A surface that mixes long, charged side chains with exposed hydrophobic ones poses a double problem: a binder must cover the oily patches without burying a charge that has no partner. The target here, ribonuclease P protein component 4 from Methanomassiliicoccales, offers such a surface across its helices and neighboring loops. The binder is an antibody Fv.

Target: MAKRRVTKKAASRIAEERMSALAEMSKTAARNGMDERAVRYVFIARMISQKTRTPMPEGFRFCKKCNTPFIPGRNCRVRLSGGRIVTTCERCNSVKRMPYSVER

Starting antibody: VH: EVKLEESGGGLVQAGGSMKLSCVASGFTLSSYEINWVRQSPEKGLEWVAEIDPQGPKSATHYAESVKGRFSISRDDSRSTVYLQMNNLRAEDTGIYYCTRPIYPGSYMKIYWGQGTSVTVSS VL: DIVLTQSPASLAVSPGQRATISCRPSESLDLFDMLLFNWFQQKPGQPPKLLIYAGSTLASGVPARFTGSGSGTDFSLNIHPMEEDDIAMYFCQQHLLETQTFGGGTKLEIK

Predicted starting complex, target first:
């Protein structure tokens, strides 16, 4: 079978599909208590993102330090403190602070 | 300091049994996947088994060459992973390492123990 | 299961020259499974050490004279320039989502 050359645009679309699948697989693994497998799936998605210069899936939240996909109430804590949303990763204890969306 | 230390190897007759231990320190073992990898001059490196972090859906996986004969388990209260090896064959001879891959950010690291030697005599 | 065939089994290279080690999966890897491909170095009396991961990314502390490349069924590790410190066994590995497999190894020596 002849080798098929992938264009840059087609490669980017393939990368988006693979990363979205990995993001969903990572959340499923985390829900099933398979934390290191979930971390590995996020890590692979990040490698695809870097190699193809394709952004991570929109709306996919994860710990940038340890690659835990966030599932609130299960592997991270979310609290309001000082006008910010404070997310704490329960796997590595890193803390992410972001302003909550208050228009005004 | 992260450390993995294997023990329990030695000489055993074919058809016999042996239990290896991997003692972990410097991290919370229950949160991590642990693998056994063996090495012999004839076959080189060969993955043997893995055990998931402790949890309700925790699973084990085995190489086809050991399935049904080997059993991996963990005792997180003692920070130890075990490899129970039954019905041993000459081809199981080798150095057995426990390993822990980690994925900090965009990097990969793998921790290896020093290995424990297993010799299966016929 | 995928089989990884390494060649040569043994290689002697003069200092300053290029060493090339080949690893061939029994099935063609698609565009992204290639990112699950790693290389290890093992010096005598030591456990293996991660050298390259994700096909071509150097592990921490690994000098730039090491290069991983390839696609499909043809992967290689290049060492240029060859140094005495590079005398070791080298293994390729594919770490698929549920299984792992290693190549048979290549012994690299000084000529």
């Amino acid at each position: 079978m002849a080798k098929r050359r992938v264009t840059k645009k087609a490669a980017s679309r393939i990368a988006e599909e693979r990363m979205s699948a990995l993001a969903e697989m990572s959340k499923t693994a985390a829900r099933n208590g398979m934390d290191e497998r979930a971390v590995r799936y996020v890590f692979i998605a990040r490698m695809i993102s870097q190699k193809t210069r394709t952004p991570m899936p929109e709306g996919f939240r994860f710990c940038k330090k340890c690659n835990t996909p966030f599932i609130p109430g299960r592997n991270c804590r979310v609290r309001l403190s000082g006008g910010r949303i404070v997310t704490t990763c329960e796997r590595c204890n890193s803390v992410k602070r972001m302003p909550y969306s208050v228009e005004r | 300091e992260v450390k993995l230390e294997e023990s329990g190897g030695g000489l055993v007759q074919a058809g016999g049994s042996m239990k290896l231990s991997c003692v972990a320190s410097g991290f919370t073992l229950s949160s991590y996947e642990i693998n056994w990898v063996r090495q012999s001059p004839e076959k080189g490196l060969e993955w043997v088994a893995e055990i998931d972090p402790q949890g309700p859906k925790s699973a084990t996986h085995y190489a086809e060459s050991v399935k049904g004969r080997f059993s991996i388990s963990r005792d997180d209260s003692r920070s130890t992973v075990y490899l129970q090896m039954n019905n041993l064959r000459a081809e199981d001879t080798g150095i057995y390492y426990c390993t822990r891959p980690i994925y900090p950010g965009s990097y990969m690291k793998i921790y290896w123990g020093q290995g424990t030697s297993v010799t299966v005599s016929s | 299961d995928i089989v990884l065939t390494q060649s040569p089994a043994s290689l002697a290279v003069s200092p300053g020259q290029r060493a090339t080690i080949s690893c061939r999966p029994s099935e063609s890897l698609d565009l992204f499974d290639m990112l699950l491909f790693n290389w290890f170095q093992q010096k005598p009396g030591q456990p293996p050490k991660l050298l390259i991961y994700a096909g071509s990314t150097l592990a921490s502390g690994v000098p730039a004279r090491f290069t991983g490349s390839g696609s499909g069924t043809d992967f290689s590790l290049n060492i240029h320039p060859m140094e005495e410190d590079d005398i070791a066994m080298y293994f390729c590995q594919q770490h698929l989502l549920e299984t792992q497999t290693f190549g048979g190894g290549t012994k690299l020596e000084i000529k």

All structures, and the effect of every swap, are computed rather than measured. Numbering is sequential along each chain, and residues not marked heavy-chain or light-chain belong to the target. Each trial modifies the parent sequence, meaning the best design so far.

Trial 1 swaps heavy-chain aspartate 52 to glycine, heavy-chain serine 106 to tyrosine and light-chain leucine 96 to alanine. The aspartate rests on Met34 and pairs with Arg37, the serine hydrogen-bonds to Gln50, and the leucine has no lasting contact. Relative to the parent sequence, the swaps strengthen the predicted association, and all are kept. The glycine loses its contacts and the alanine grazes Arg40, but the tyrosine lies against Arg46, Met47 and Gln50. That broad ring plausibly repays the lost salt bridge, though its share is not isolated.

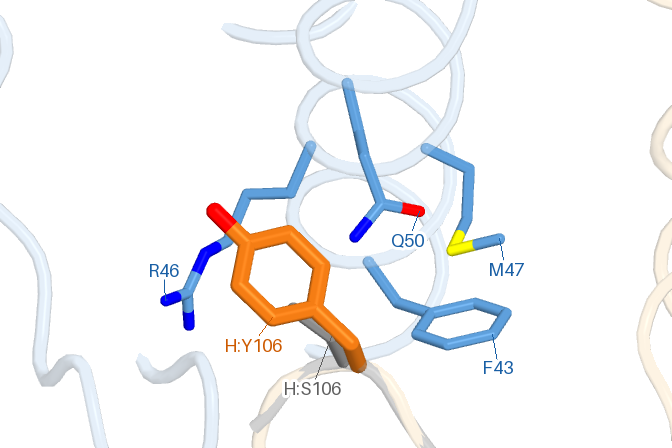
Heavy-chain serine 106 to tyrosine near Phe43, Arg46, Met47 and Gln50, with the old side chain gray, the new one orange and target residues blue. In every panel, a dashed line is a polar contact in that particular model; some don't hold up in repeat predictions, and the text doesn't count them.

Trial 2 swaps heavy-chain glutamate 33 to proline and light-chain leucine 97 to isoleucine. The glutamate, in CDR-H1, touches Glu36 and forms a salt bridge with Arg40. The leucine contacts Met25 and Tyr41, and its backbone bonds to Arg37 and Arg40. Predicted binding falls sharply, and no reliable complex emerges. Proline removes a charge and constrains the backbone, so it seems the likelier cause.

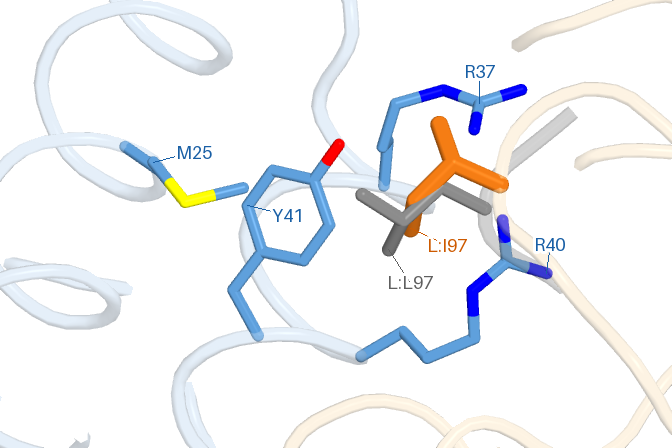
Light-chain leucine 97 to isoleucine, overlaid on the parent's pose, near Met25, Arg37, Arg40 and Tyr41.

Trial 3 swaps light-chain phenylalanine 32 to arginine and light-chain tyrosine 53 to glutamate. The first ring, in CDR-L1, covers Arg18, Leu22 and Ile44, while the second, in the framework, meets Phe43. Computed binding is much weaker, with no dependable placement. Both swaps put charge against largely hydrophobic surface, where shedding water is probably costly.

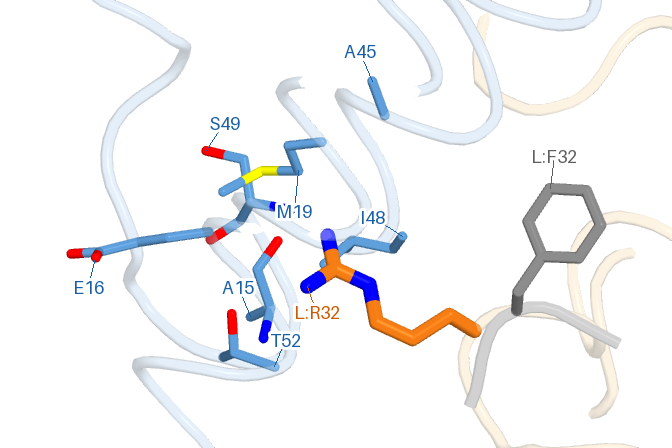
Light-chain phenylalanine 32 to arginine, overlaid on the parent's pose, near Ala15, Met19, Ile48 and Thr52.

Trial 4 swaps heavy-chain tyrosine 103 to leucine, along with light-chain leucine 31 to phenylalanine, tyrosine 53 to leucine and serine 56 to threonine. Heavy-chain Tyr103 spans Val39, Arg40 and Phe43, its backbone bonding to Asn67. The light-chain residues respectively brush Ile48 and Thr52, contact Phe43, and hydrogen-bond to Lys51. The modelled hold becomes far looser and the pose uncertain. Losing both rings around Phe43 may be responsible.

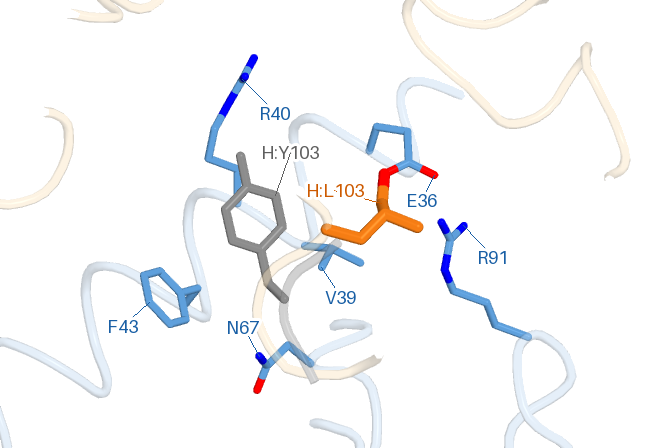
Heavy-chain tyrosine 103 to leucine near Val39, Arg40, Phe43 and Asn67.

Trial 5 swaps heavy-chain glycine 105 to glutamate, light-chain leucine 36 to methionine and light-chain alanine 96 to aspartate. The glycine's backbone bonds to Lys65 and Asn67, the leucine meets Ile44, and the alanine grazes Arg40. Compared with the parent sequence, these produce much looser predicted binding and no trustworthy arrangement. A side chain replacing glycine may crowd the close approach of two backbones.

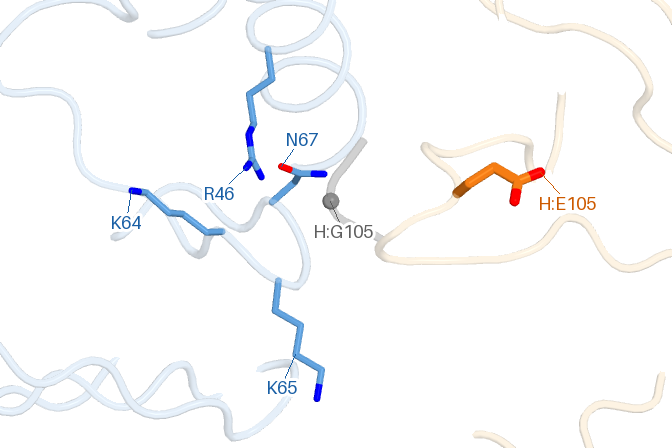
Heavy-chain glycine 105 to glutamate, overlaid on the parent's pose, near Arg46, Lys64, Lys65 and Asn67.

Trial 6 swaps heavy-chain proline 53 to tyrosine and light-chain serine 56 to glycine. The proline sits against Met34 and Asp35, and the serine hydrogen-bonds to Lys51. The expected effect on affinity is detrimental. The tyrosine bonds to Gly33 and Asp35, but the glycine loses Lys51 and the antibody shifts. Contacts with Arg91 vanish and heavy-chain Glu33 approaches the like charge of Asp35, which may outweigh the new bonds.

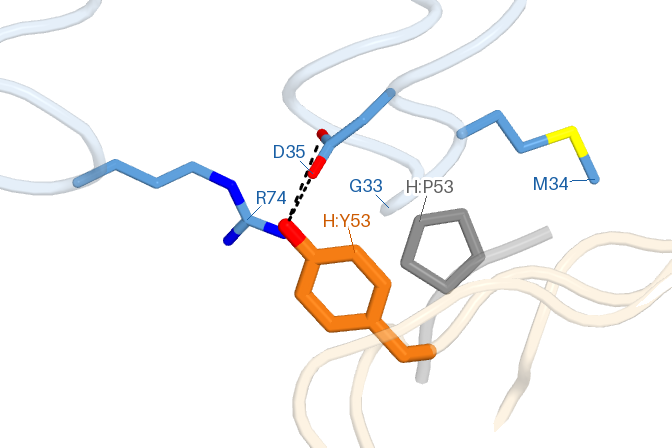
Heavy-chain proline 53 to tyrosine near Gly33, Met34 and Asp35, with the old binder overlaid on the new pose.

Trial 7 swaps heavy-chain serine 31 to glutamine and light-chain leucine 97 to tyrosine. The serine's backbone bonds to Arg91, while the leucine, in CDR-L3, lies against Met25 and Tyr41. The pair weakens the predicted association. The pose moves, leaving the glutamine just brushing Arg91 and the tyrosine without a stable partner. The ring may be too large for the leucine's niche.

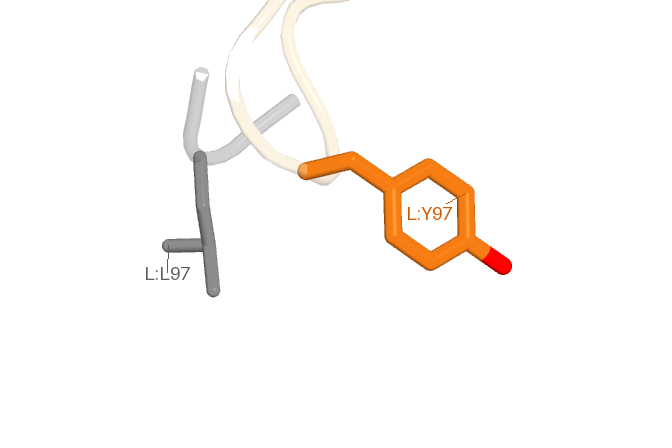
Light-chain leucine 97 to tyrosine, with the old binder overlaid on the new pose and no target residue near enough to draw.

Trial 8 swaps light-chain serine 56 to isoleucine and light-chain glutamate 98 to tyrosine. The serine hydrogen-bonds to Lys51, and the glutamate lightly touches Arg37. Modelled binding drops steeply, with no credible complex. Both swaps put bulk beside basic residues, but the modest original contacts do not explain so large a loss.

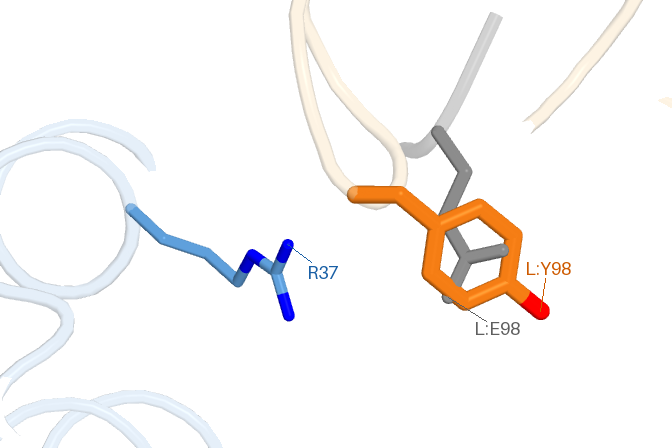
Light-chain glutamate 98 to tyrosine near Arg37.

Trial 9 swaps heavy-chain proline 104 to serine and light-chain leucine 97 to isoleucine. The proline skims Lys65 and Asn67, and the leucine contacts Met25 and Tyr41. Computed binding is tighter, and both swaps enter the parent sequence. The serine hydrogen-bonds to the Lys65 backbone, probably securing CDR-H3 to that loop, and heavy-chain Met108 now reaches Phe43. The isoleucine retains Tyr41. Its acceptance here points to the proline as the trouble in trial 2.

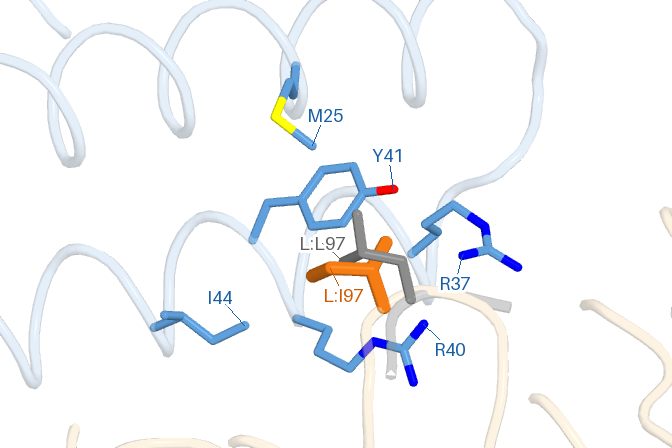
Light-chain leucine 97 to isoleucine near Met25, Arg37, Arg40, Tyr41 and Ile44.

Trial 10 swaps heavy-chain tyrosine 103 to proline, heavy-chain tyrosine 106 to tryptophan and light-chain aspartate 30 to glutamine. The tyrosines cover Val39, Arg40 and Phe43, and Arg46, Met47 and Gln50, respectively. The aspartate pairs with Arg18. The predicted hold is far looser and the placement unreliable. Removing one ring, enlarging another and breaking a salt bridge could each contribute.

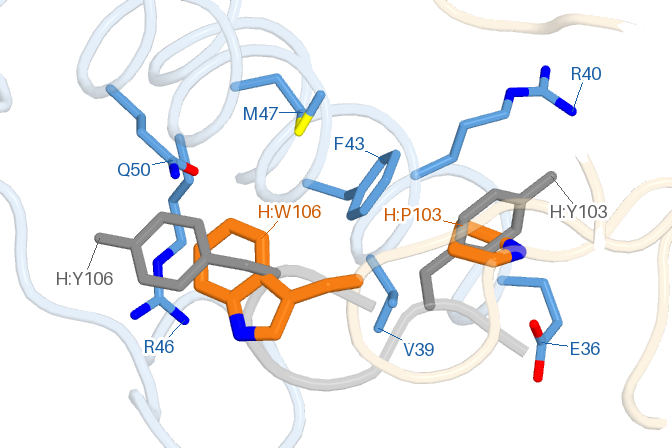
Heavy-chain tyrosine 103 to proline and tyrosine 106 to tryptophan near Arg40, Phe43, Arg46, Met47 and Gln50.

Trial 11 swaps heavy-chain glycine 105 to arginine and tyrosine 106 to tryptophan, with light-chain leucine 36 to aspartate and alanine 96 to threonine. The heavy-chain pair contacts Lys65, Asn67, Arg46, Met47 and Gln50. The leucine meets Ile44 and the alanine skims Arg40. These produce much looser modelled binding, without a well-defined pose. Arginine beside lysines and aspartate against isoleucine are both likely mismatches.

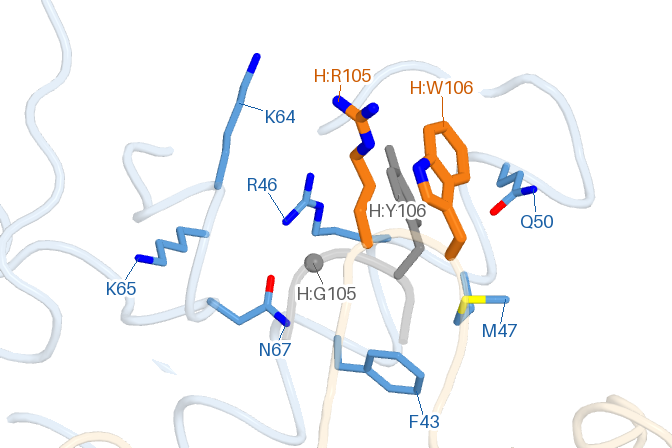
Heavy-chain glycine 105 to arginine and tyrosine 106 to tryptophan near Arg46, Met47, Gln50, Lys65 and Asn67.

Trial 12 swaps heavy-chain glutamate 33 to leucine, proline 101 to alanine and glycine 105 to serine, with light-chain serine 56 to isoleucine. The glutamate and proline touch Glu36, the glycine bonds to Lys65 and Asn67, and the light-chain serine bonds to Lys51. The expected effect on affinity is strongly detrimental. Yet the Glu36 contacts persist, and the new serine keeps the backbone bonds and adds one to Lys64. The isoleucine only brushes Lys51, and packing on Phe43, Leu22 and Ile44 thins elsewhere. Those losses may matter, but no single cause stands out.

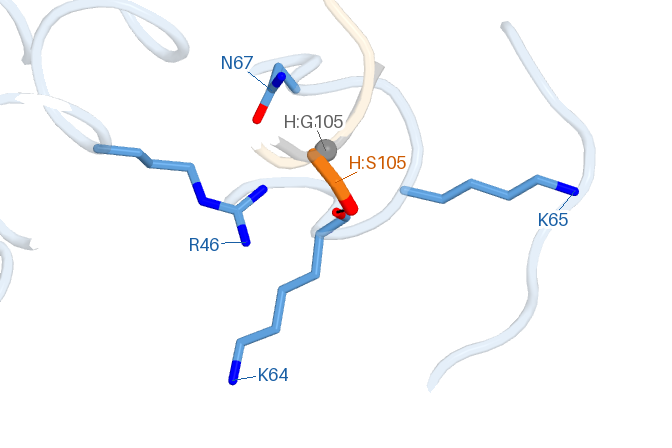
Heavy-chain glycine 105 to serine near Arg46, Lys64, Lys65 and Asn67.

Trial 13 swaps heavy-chain tyrosine 107 to valine, with light-chain threonine 57 to asparagine, histidine 95 to glutamate and glutamate 98 to serine. The threonine hydrogen-bonds to Lys51, while the tyrosine, histidine and glutamate lightly touch Phe43, Arg40 and Arg37, respectively. The predicted association strengthens, and all four are kept. The valine still grazes Phe43, the asparagine skims Met47 and Gln50, and the serine has no partner. Light-chain Glu95 forms a salt bridge with Arg40, and heavy-chain His61 gains a hydrogen bond to Arg37. Better pairing of these arginines is the likeliest explanation.

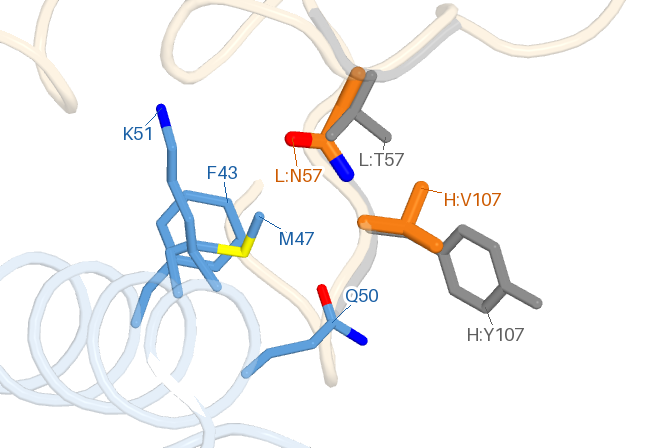
Light-chain threonine 57 to asparagine and heavy-chain tyrosine 107 to valine near Phe43, Met47, Gln50 and Lys51.

Trial 14 swaps heavy-chain valine 107 to isoleucine and light-chain leucine 35 to arginine. The valine grazes Phe43, and the leucine lies against Met47 and Ile48. Predicted binding goes up, and both are carried forward. The isoleucine remains marginal and the arginine makes no lasting contact, so neither explains the gain directly. CDR-L1 may settle differently, since light-chain Phe32, Met34 and Leu36 newly reach Ala11, Leu22 and Phe43, respectively.

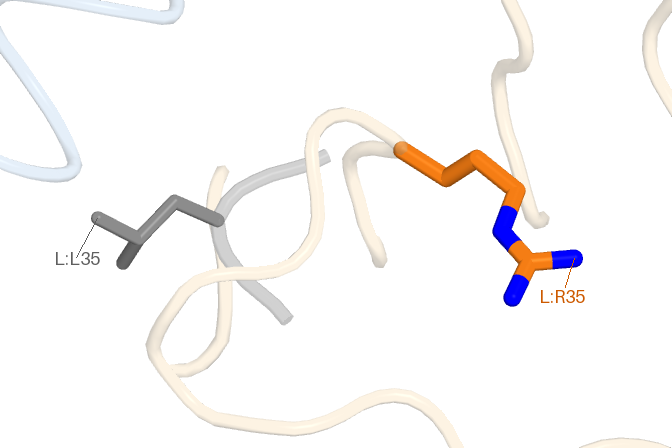
Light-chain leucine 35 to arginine, with the old binder overlaid on the new pose and no target residue near enough to draw.

Trial 15 swaps heavy-chain alanine 59 to threonine and heavy-chain tyrosine 103 to asparagine. The alanine brushes Met34, while the tyrosine covers Arg40 and Phe43 and bonds to Asn67 through its backbone. Computed binding is far weaker and the pose doubtful. A small amide probably cannot replace the ring's broad face.

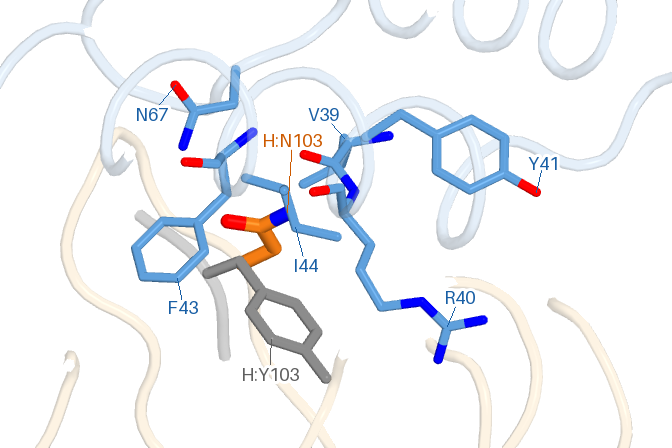
Heavy-chain tyrosine 103 to asparagine, overlaid on the parent's pose, near Val39, Arg40, Phe43 and Asn67.

Trial 16 swaps light-chain isoleucine 97 to valine and light-chain serine 98 to asparagine. The isoleucine contacts Met25 and Tyr41, its backbone bonding to Arg40, and the serine skims Arg37. The modelled hold is about the same, so the parent sequence stands. The valine loses the packing, but its backbone and the asparagine both hydrogen-bond to Arg37, perhaps compensating.

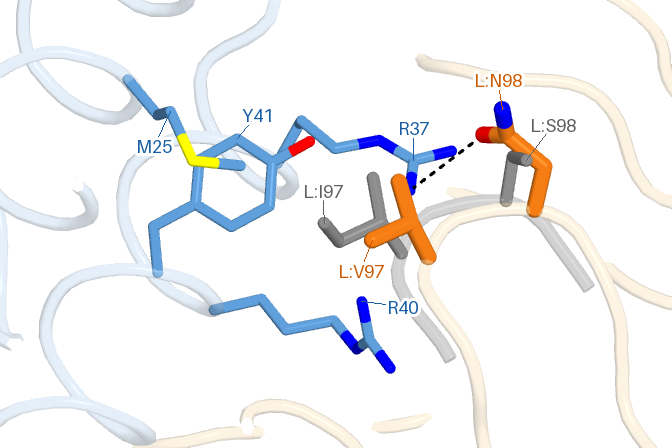
Light-chain isoleucine 97 to valine and serine 98 to asparagine near Met25, Arg37, Arg40 and Tyr41.

Trial 17 swaps heavy-chain glutamate 33 to tyrosine and heavy-chain tyrosine 103 to isoleucine. Both originals engage Arg40, one by charge and one by packing, and they also touch Glu36 and Phe43, respectively. The swaps produce much looser predicted binding, with no convincing complex. Depriving Arg40 of two partners is a plausible cause.

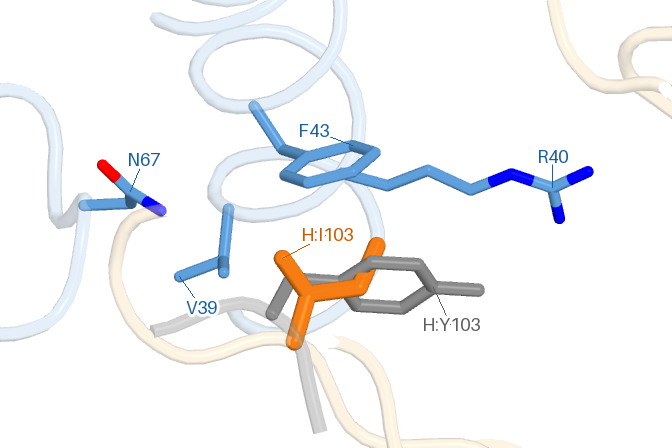
Heavy-chain tyrosine 103 to isoleucine near Val39, Arg40, Phe43 and Asn67.

Trial 18 swaps heavy-chain glutamate 33 to phenylalanine and heavy-chain tyrosine 106 to phenylalanine. The glutamate touches Glu36 and pairs with Arg40, and the tyrosine covers Arg46, Met47 and Gln50. The expected effect on affinity is strongly detrimental. The first new ring meets Glu36 and Arg37 but cannot form the salt bridge, and the second loses Gln50. Added light-chain packing on Met47 and Ile48 apparently cannot offset these polar losses.

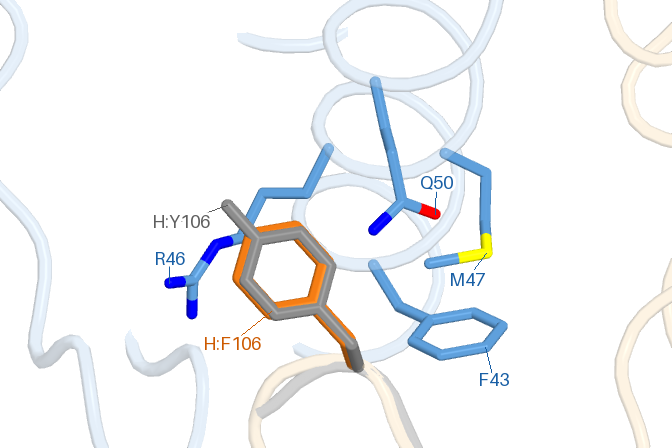
Heavy-chain tyrosine 106 to phenylalanine near Phe43, Arg46, Met47 and Gln50.

The best design overall comes from trial 14 and includes the swaps from trials 1, 9 and 13. Its interface is confidently modelled, and its predicted binding is far better than the starting antibody's.

Final antibody: VH: EVKLEESGGGLVQAGGSMKLSCVASGFTLSSYEINWVRQSPEKGLEWVAEIGPQGPKSATHYAESVKGRFSISRDDSRSTVYLQMNNLRAEDTGIYYCTRPIYSGYIMKIYWGQGTSVTVSS VL: DIVLTQSPASLAVSPGQRATISCRPSESLDLFDMRLFNWFQQKPGQPPKLLIYAGSNLASGVPARFTGSGSGTDFSLNIHPMEEDDIAMYFCQQEAISTQTFGGGTKLEIK

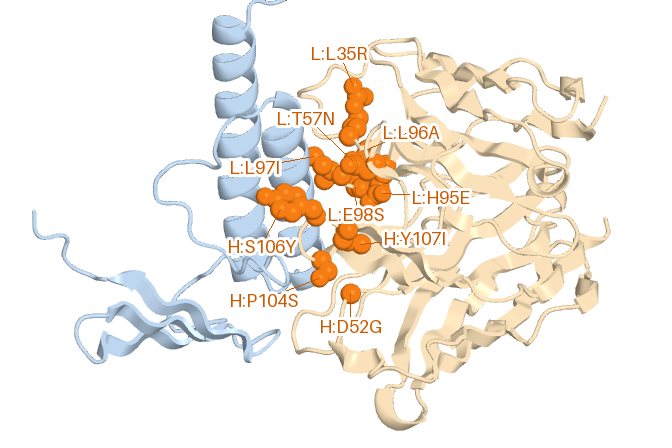
The whole final complex, with the target pale blue, the binder pale orange and side chains that differ from the start as orange spheres.

Because swaps come in groups, the preferences of single positions remain inferences. The predictions favor acidic partners for the target's arginines: heavy-chain Glu33 for Arg40 and heavy-chain Glu50 for Arg37. Light-chain Glu95 may help, though its salt bridge is not evident in the final model. In CDR-H3 they favor heavy-chain Tyr103 over Arg40 and Phe43, and heavy-chain Tyr106 over Arg46, Met47 and Gln50. Between these rings, small heavy-chain Ser104 and Gly105 hydrogen-bond to the loop bearing Lys65 and Asn67.

On the helices, the predictions favor hydrophobic cover: light-chain Phe32 near Ile14 and Arg18, light-chain Leu36 and Tyr53 around Phe43, Ile44 and Met47, and a medium aliphatic side chain at light-chain position 97 beside Tyr41. They disfavor designs that put charge on these packing positions, bulk at heavy-chain position 105, or replacements for heavy-chain Glu33 or Tyr103.